Mutations in a Minibinder Directed at a Leptospira Anti-Anti-Sigma Factor

The target is an anti-anti-sigma factor from Leptospira.

Target sequence: MVFNEKVYISLKLNDLTLEHEEFRIFLNSFLEKNPTCIVLDFSDIEVISSVSLGVLVSFANRVRSLGINVETVNVSNRLKQILKLVSLDRVFGTL

Starting binder sequence: NPPTGEERERNRRNIKILLEFKPQFEADLEQLKREGPGKNAQQIAQLEDLIGRIEKIIAELRQ

Co-folded model of the target and the binder:
């Protein structure tokens, strides 16, 4: 059995164009790796739909309720601005 | 105390950002409702909360 300390989810533009149910299934599949921390990597993301953002918020909240840490990396300045303005920055960890 | 000149300018920029995103969020909400209000109930509630927060913040920044 392998315990993954950090599981990286590299968000791609194709993932963000999925329907919300497909995107939720994609994200939840990473929990099968028994992570202690989920790292959301936004390096390919300049623009995100509100539907995809809602799915990510729901995912992050669920992951934390399971006792798993959530971190984000490579968030664009524009995305940081909107997240801070609507008080969603804490959902994604320290931005 | 009324906002300073710097604060007013920052508030205008923040309002502009929020107004750029709000119509997108509203369109997404309407699409979720058309696809299935029952199956999308959680996503609809989350998006309604987000839009409501945006409206409240805009109102606060305009004071």
């Amino acid at each position: 059995m392998v315990f993954n300390e950090k599981v990286y989810i590299s968000l791609k533009l194709n993932d963000l164009t999925l329907e919300h149910e497909e995107f939720r299934i994609f994200l939840n599949s990473f929990l099968e790796k028994n992570p202690t921390c989920i790292v959301l990597d936004f390096s390919d993301i300049e623009v995100i739909s509100s539907v995809s953002l809602g799915v990510l918020v729901s995912f992050a909240n669920r992951v934390r309720s399971l006792g798993i840490n959530v971190e984000t990396v490579n968030v664009s300045n524009r995305l940081k601005q909107i997240l801070k303005l609507v008080s969603l920055d804490r959902v994604f960890g320290t931005l | 105390n009324p906002p300073t000149g710097e604060e007013r300018e920052r508030n205008r920029r923040n309002i502009k950002i929020l107004l750029e995103f709000k119509p997108q969020f509203e369109a997404d909400l309407e699409q979720l409702k058309r696809e299935g209000p029952g199956k999308n109930a959680q996503q609809i509630a989350q998006l309604e909360d987000l839009i409501g927060r945006i409206e409240k913040i805009i109102a606060e920044l305009r004071q």

All structures and binding outcomes described here are computed predictions, not measurements.

1. With L50F, the binder is predicted to bind less tightly than its parent, the starting design. Leu50, in the binder's second helix, rests against target Val86, whereas the phenylalanine variant cannot be placed on the target with confidence. The larger ring may be hard to accommodate among this parent's side chains, and the mutation is not kept.

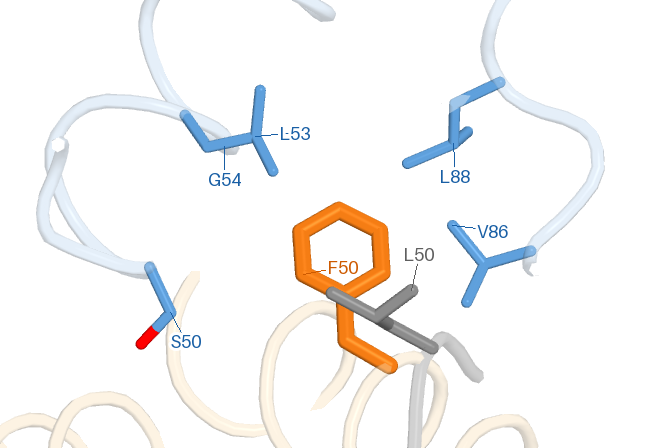
L50F is shown with the old side chain in gray, the new one in orange, and target Ser50, Leu53, Gly54, Val86 and Leu88 in blue. Dashes in these pictures mark polar contacts in a single prediction; the text follows the consensus of the predictions, so the two can differ.

2. The computed effect of E20Q on binding is detrimental. Glu20, in the binder's first helix, forms a salt bridge with target Arg78, and the variant yields no reliable binding geometry. Glutamine has nearly the shape of glutamate but is neutral, which suggests that the charge is useful in this parent. Glu20 stays.

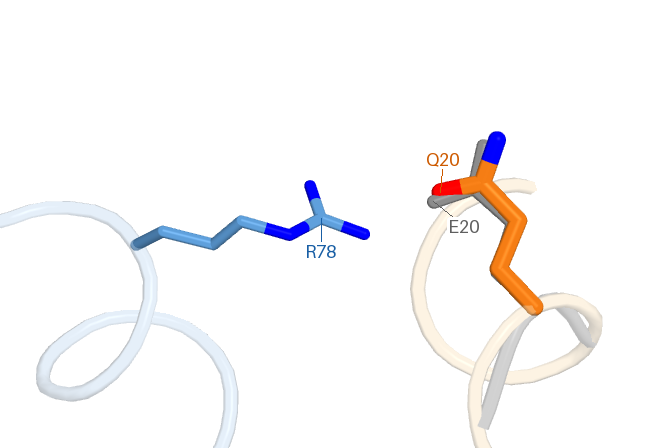
E20Q is shown near target Arg78, with the variant superimposed on the parent's pose.

3. The mutation modeled next is R53A, and it appears to impair binding. From the second helix, binder Arg53 donates a hydrogen bond to the backbone of target Val86. An alanine side chain has neither the reach nor a donor group, which may be why the variant's position on the target is uncertain. The parent is unchanged.

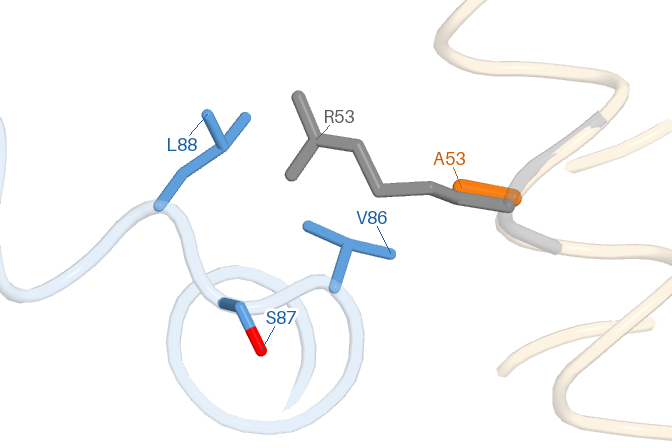
R53A is shown with target Val86, Ser87 and Leu88.

4. The complex formed with the D28T binder is predicted to be looser than the parent's. Asp28, in the binder's first helix, hydrogen bonds to both the backbone and the side chain of target Ser50 and lies against target Val51. No dependable placement emerges with threonine, whose branched, neutral side chain probably cannot reproduce the bonding of a carboxylate. Asp28 is retained.

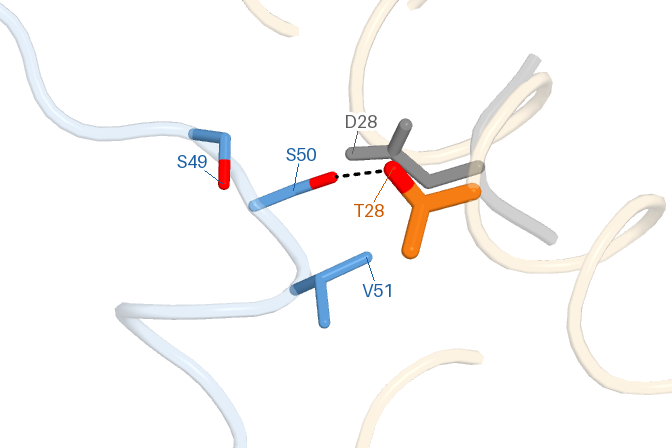
D28T is shown with target Ser49, Ser50 and Val51.

5. Against the parent, the L47V variant wins on predicted affinity by a wide margin. Leu47, in the binder's second helix, only grazes target Ser50, while valine settles against it. Because the smaller residue makes the fuller contact, a plausible reading is that its compact shape lets the helix seat better on the target. This variant becomes the parent.

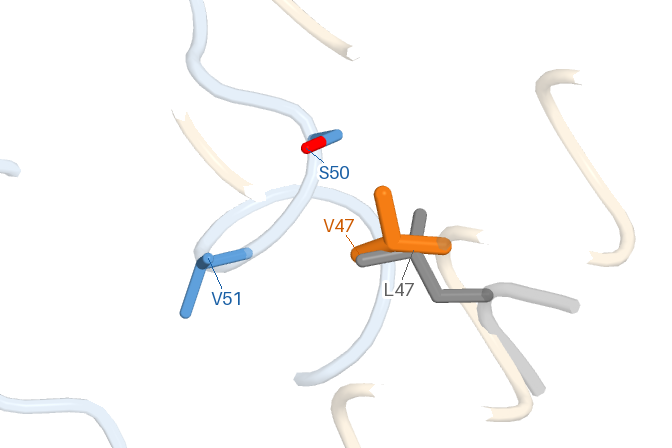
L47V is shown with target Ser50 and Val51.

6. Should F25I/L32V be adopted, the target is expected to be held far more weakly. Both positions lie in the binder's first helix. Ile25 meets target Ser50 as Phe25 does, but Val32 scarcely reaches target Val51, against which Leu32 packs. Binder Phe21 also loses its contact with target Arg78, although binder Arg53 gains packing on target Val86. Reduced hydrophobic bulk is a likely cause, but the cost cannot be assigned to either mutation, and neither is kept.

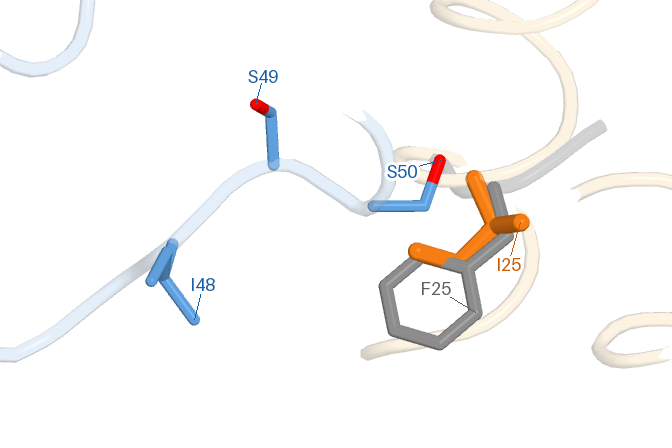
The F25I mutation of this pair is shown with target Ile48, Ser49 and Ser50.

7. With F21R/F25L, the binder is predicted to bind far less tightly. In the parent's first helix, Phe21 lies against target Arg78 and Ile82, and Phe25 against target Ser50. The variant has no well-defined bound arrangement. It removes both aromatic rings and may bring a positive charge close to target Arg78, either of which could be unfavorable. Both phenylalanines remain.

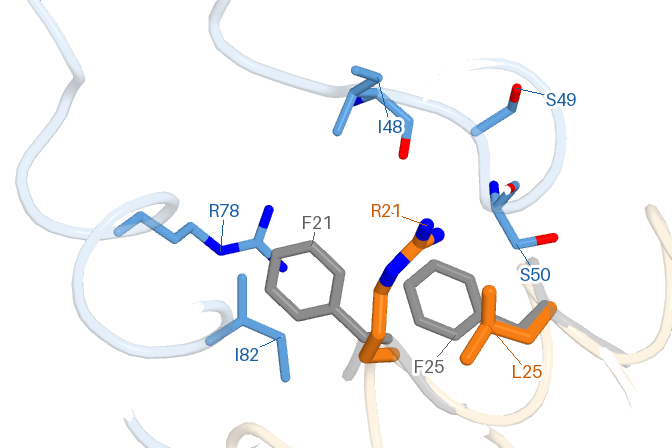
F21R/F25L is superimposed on the parent's pose, beside target Ile48, Ser49, Ser50, Arg78 and Ile82.

8. The modeled effect of I57K on binding is favorable. Ile57, late in the binder's second helix, only brushes target Leu85 and Val86, whereas lysine packs against Leu85, presumably through the long hydrocarbon portion of its side chain. Further packing appears along the same helix, where binder Val47, Leu50 and Arg53 meet target Val51, Leu53 and Val86, respectively. The benefit may therefore be spread along the helix. I57K is carried forward with L47V.

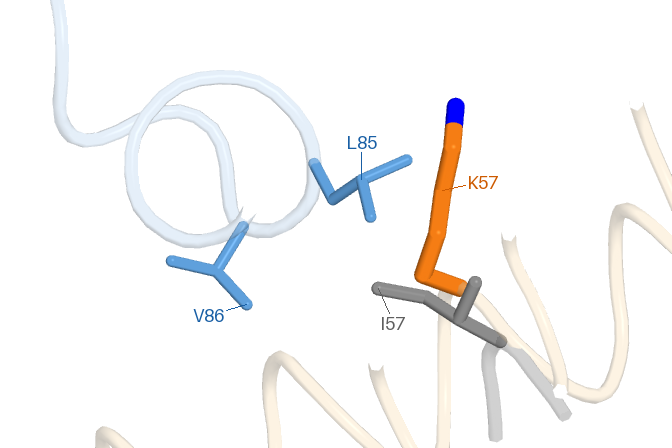
I57K is shown with target Leu85 and Val86.

9. What is modeled in this case is D28K, and it appears to impair binding severely. Binder Asp28 packs against target Ser50 and hydrogen bonds to its backbone and hydroxyl, while the lysine variant finds no convincing position. Lysine is longer, oppositely charged and unable to accept a hydrogen bond when protonated, so it is probably a poor partner for this site. The mutation is dropped.

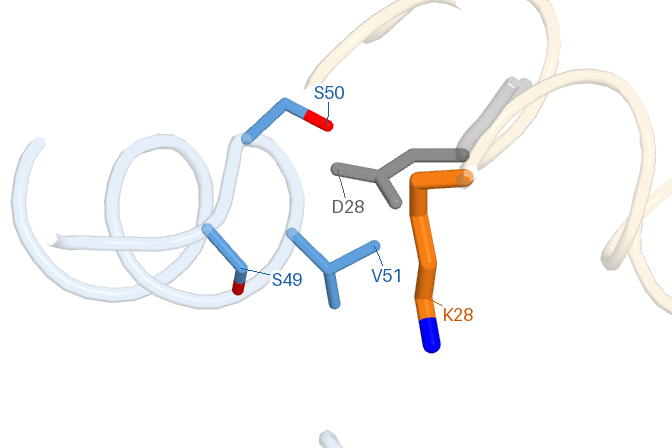
D28K is shown with target Ser49, Ser50 and Val51.

10. The complex formed with the E20V/F21W binder is predicted to be about as tight as the parent's. The salt bridge from binder Glu20 to target Arg78 disappears, leaving valine in only marginal contact. At the neighboring binder position, Trp21 keeps the packing of Phe21 on target Arg78 and Ile82 and extends it to target Ile48 and Leu79. The broader ring may offset the lost charge pair, though neither mutation is examined alone. The parent stands.

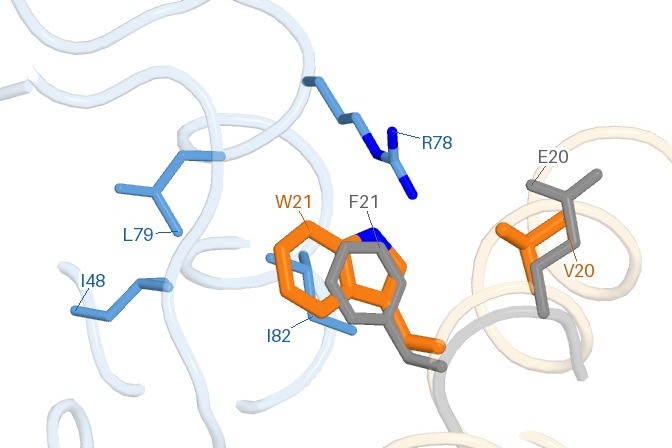
E20V/F21W is shown with target Ile48, Arg78, Leu79 and Ile82.

11. Against the parent, the N14L variant loses heavily on computed affinity. Position 14, in the binder's first helix, packs against target Leu85 whether it holds asparagine or leucine, so the contacts do not explain the loss. A hydrophobic neighbor on the target is evidently no guarantee that a hydrophobic replacement will help. Asn14 stays.

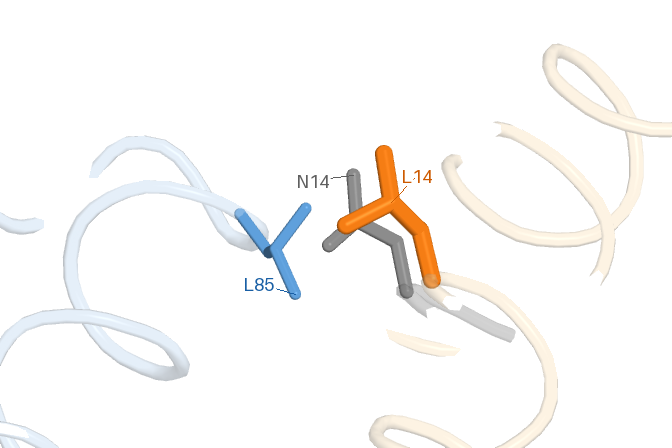
N14L is shown with target Leu85.

12. Should Q46T be adopted, the target is expected to be held about equally tightly. Gln46, in the binder's second helix, lies against target Gly54, and threonine does the same. Glycine has no side chain to complement, so this contact may make few demands on the length of the polar residue opposite. With no clear gain, the parent keeps Gln46.

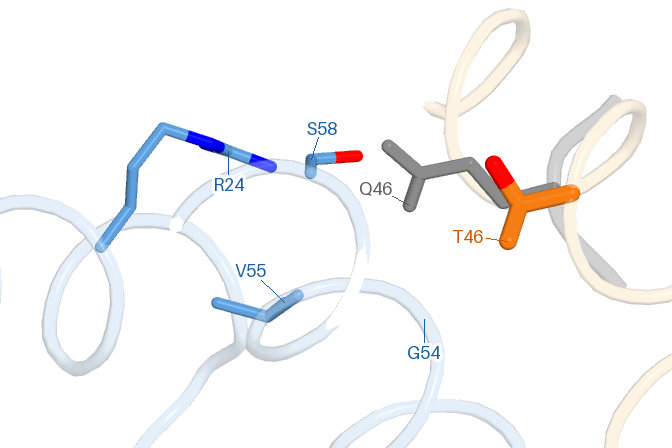
Q46T is shown with target Arg24, Gly54, Val55 and Ser58.

13. With L50S, the binder is predicted to bind much less tightly. In the current parent, Leu50 packs against target Ser50 and Leu53, and the serine variant cannot be reliably positioned. A small polar residue would probably leave target Leu53 poorly covered, suggesting that binder position 50 needs nonpolar bulk. The mutation is not retained.

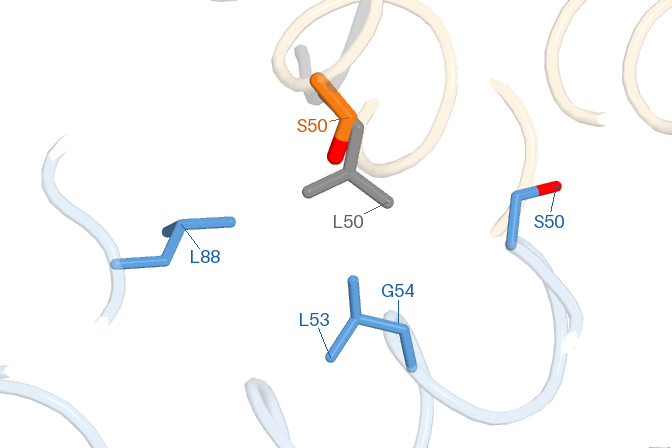
L50S is shown with target Ser50, Leu53, Gly54 and Leu88.

14. The predicted effect of N14Y on binding is detrimental. Tyrosine preserves the contact of binder Asn14 with target Leu85, and binder Asp28 even gains packing against target Val51. These contacts offer no reason for the decline. Since leucine also fares worse here, the small size or amide group of asparagine may matter, and Asn14 is again kept.

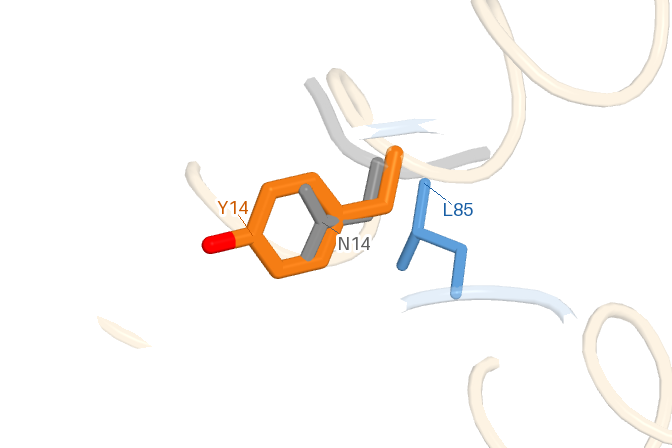
N14Y is shown with target Leu85.

15. The pair modeled here is L50Y/K57F, and it appears to weaken binding greatly. In the parent's second helix, Leu50 meets target Ser50 and Leu53, and Lys57 meets target Leu85. The variant gives no trustworthy complex for comparison. Burying a tyrosine hydroxyl could be costly, as could exchanging a flexible lysine for a rigid ring, but the two effects cannot be separated. Neither mutation is carried forward.

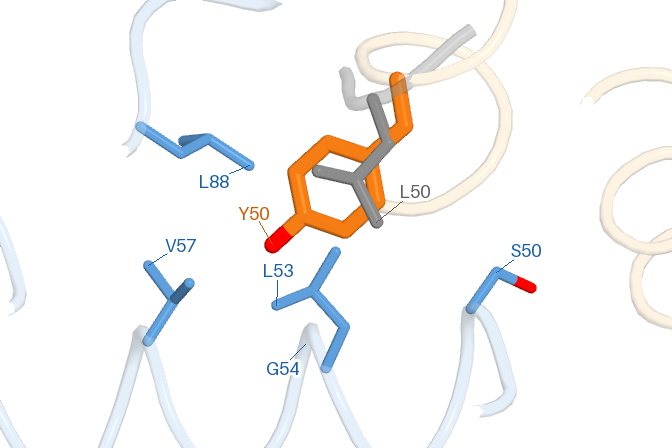
The L50Y mutation of this pair is shown with target Ser50, Leu53, Gly54, Val57 and Leu88.

16. The complex formed with the D28N binder is computed to be far looser than the parent's. Asparagine still hydrogen bonds to the side chain of target Ser50, but it lacks the backbone bond and the packing that aspartate provides there. Binder Arg53 also loses contact with target Leu88. That so similar a residue falls short, as do threonine and lysine, points to a need for the carboxylate itself. Binder Asp28 remains.

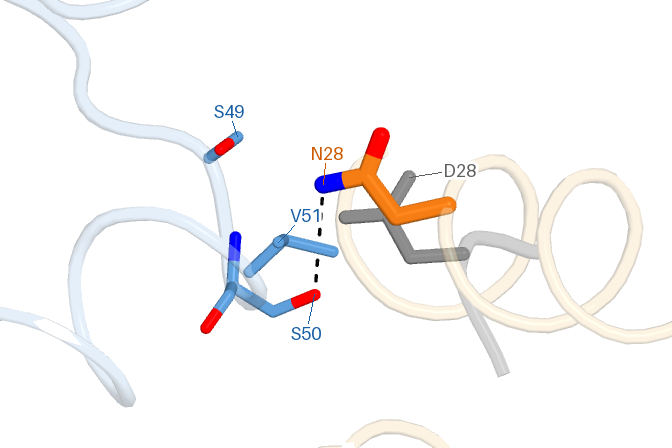
D28N is shown with target Ser49, Ser50 and Val51.

17. Against the parent, the Q43L variant loses on predicted affinity. Gln43, early in the binder's second helix, rests on target His20, and leucine keeps that contact while also reaching target Gly54. Binder Asp28 gains packing on target Val51, but binder Val47 and Arg53 lose theirs on target Val51 and Leu88, respectively. The local gain may come at the expense of fit farther along the helix. Gln43 is retained.

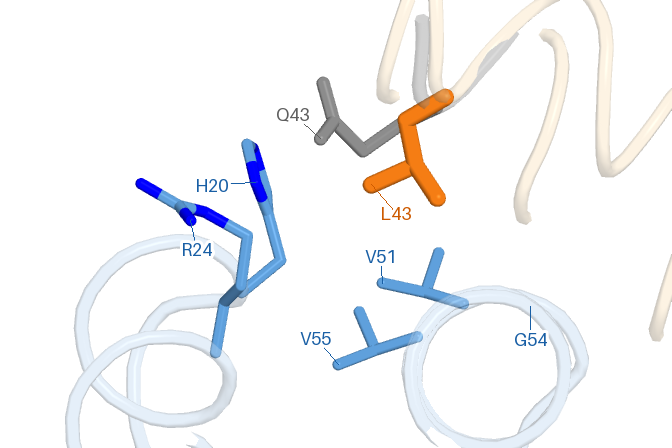
Q43L is shown with target His20, Arg24, Val51, Gly54 and Val55.

18. Should F25W/L50F be adopted, the target is expected to be held more tightly. Where binder Phe25 packs only against target Ser50, Trp25 also reaches target Leu53 and Ile82. On the binder's other helix, Phe50 keeps the contacts of leucine with target Ser50 and Leu53 and adds target Gly54 and Leu88. Together the rings appear to cover this largely hydrophobic surface more fully. L50F alone is unfavorable in the starting design, so its value may depend on Trp25 or on the intervening L47V and I57K, and F25W is never examined alone. The pair is carried forward.

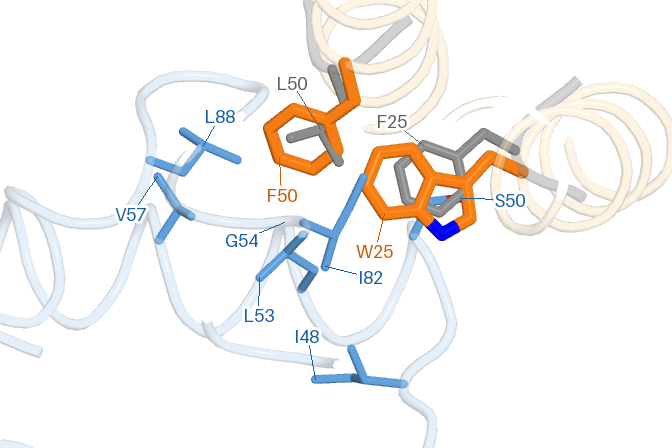
F25W/L50F is shown with target Ile48, Ser50, Leu53, Gly54, Val57, Ile82 and Leu88.

19. With L18Y, the binder is predicted to bind far less tightly. Leu18, in the binder's first helix, packs against target Leu85, and tyrosine adds target Gln81 and Ile82. Binder Gln43 gains a hydrogen bond to target His20, and binder Phe50 and Ile54 gain packing on target Val86 and Leu85, respectively. However, binder Asn14 and Ile17 both lose their packing on Leu85, and the hydrogen bond from binder Asn40 to target His20 disappears. The larger ring may shift the interface, displacing interactions worth more than those it creates. Leu18 is kept.

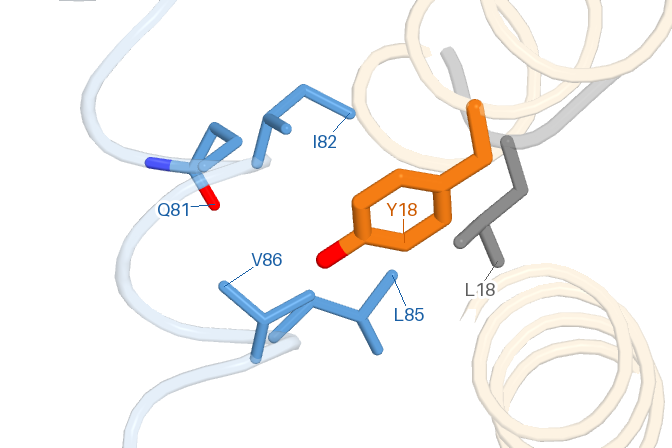
L18Y is shown with target Gln81, Ile82, Leu85 and Val86.

The best design overall is variant 18, which carries F25W/L47V/L50F/I57K relative to the start. It is predicted to bind far more tightly than the starting design, and its interface is modeled with confidence.

Final binder sequence: NPPTGEERERNRRNIKILLEFKPQWEADLEQLKREGPGKNAQQIAQVEDFIGRIEKKIAELRQ

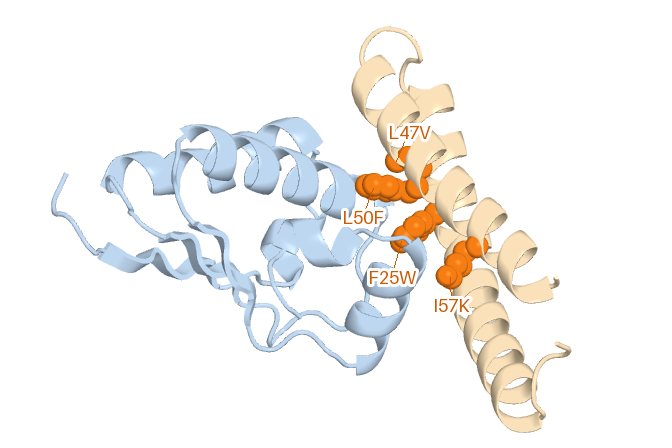
The whole final complex is shown with the target in pale blue, the binder in pale orange, and the side chains changed by F25W/L47V/L50F/I57K as orange spheres.

The predictions favor a binder whose two helices cover the surface around target Ser50, Leu53, Ile82 and Leu88 with well-fitted nonpolar side chains. At the center, they prefer binder Trp25 and Phe50 in combination, with a compact valine at position 47. An aromatic residue at binder position 21 suits target Arg78 and Ile82, and binder Leu32 covers target Val51. Target Leu85 is surrounded by binder Asn14, Ile17, Leu18 and the long side chain of Lys57.

Among the binder's polar residues, the predictions most consistently favor aspartate at position 28, bonded to the backbone and hydroxyl of target Ser50. They also favor binder Arg53, which reaches the backbone of target Val86 and Ser87, and binder Glu20 opposite target Arg78, although valine there is tolerated alongside Trp21. Binder Asn40, in the loop, and Gln43 engage target His20, while binder position 46 accepts glutamine or threonine.

The changes to avoid in the binder, according to the predictions, are loss of the Asp28 carboxylate, truncation of Arg53, serine at position 50, leucine or tyrosine at 14, tyrosine at 18 and leucine at 43, as well as the pairs F25I/L32V, F21R/F25L and L50Y/K57F. Added bulk is favored where it extends the central hydrophobic packing while preserving the hydrogen bonds to target Ser50 and the contacts around target Leu85.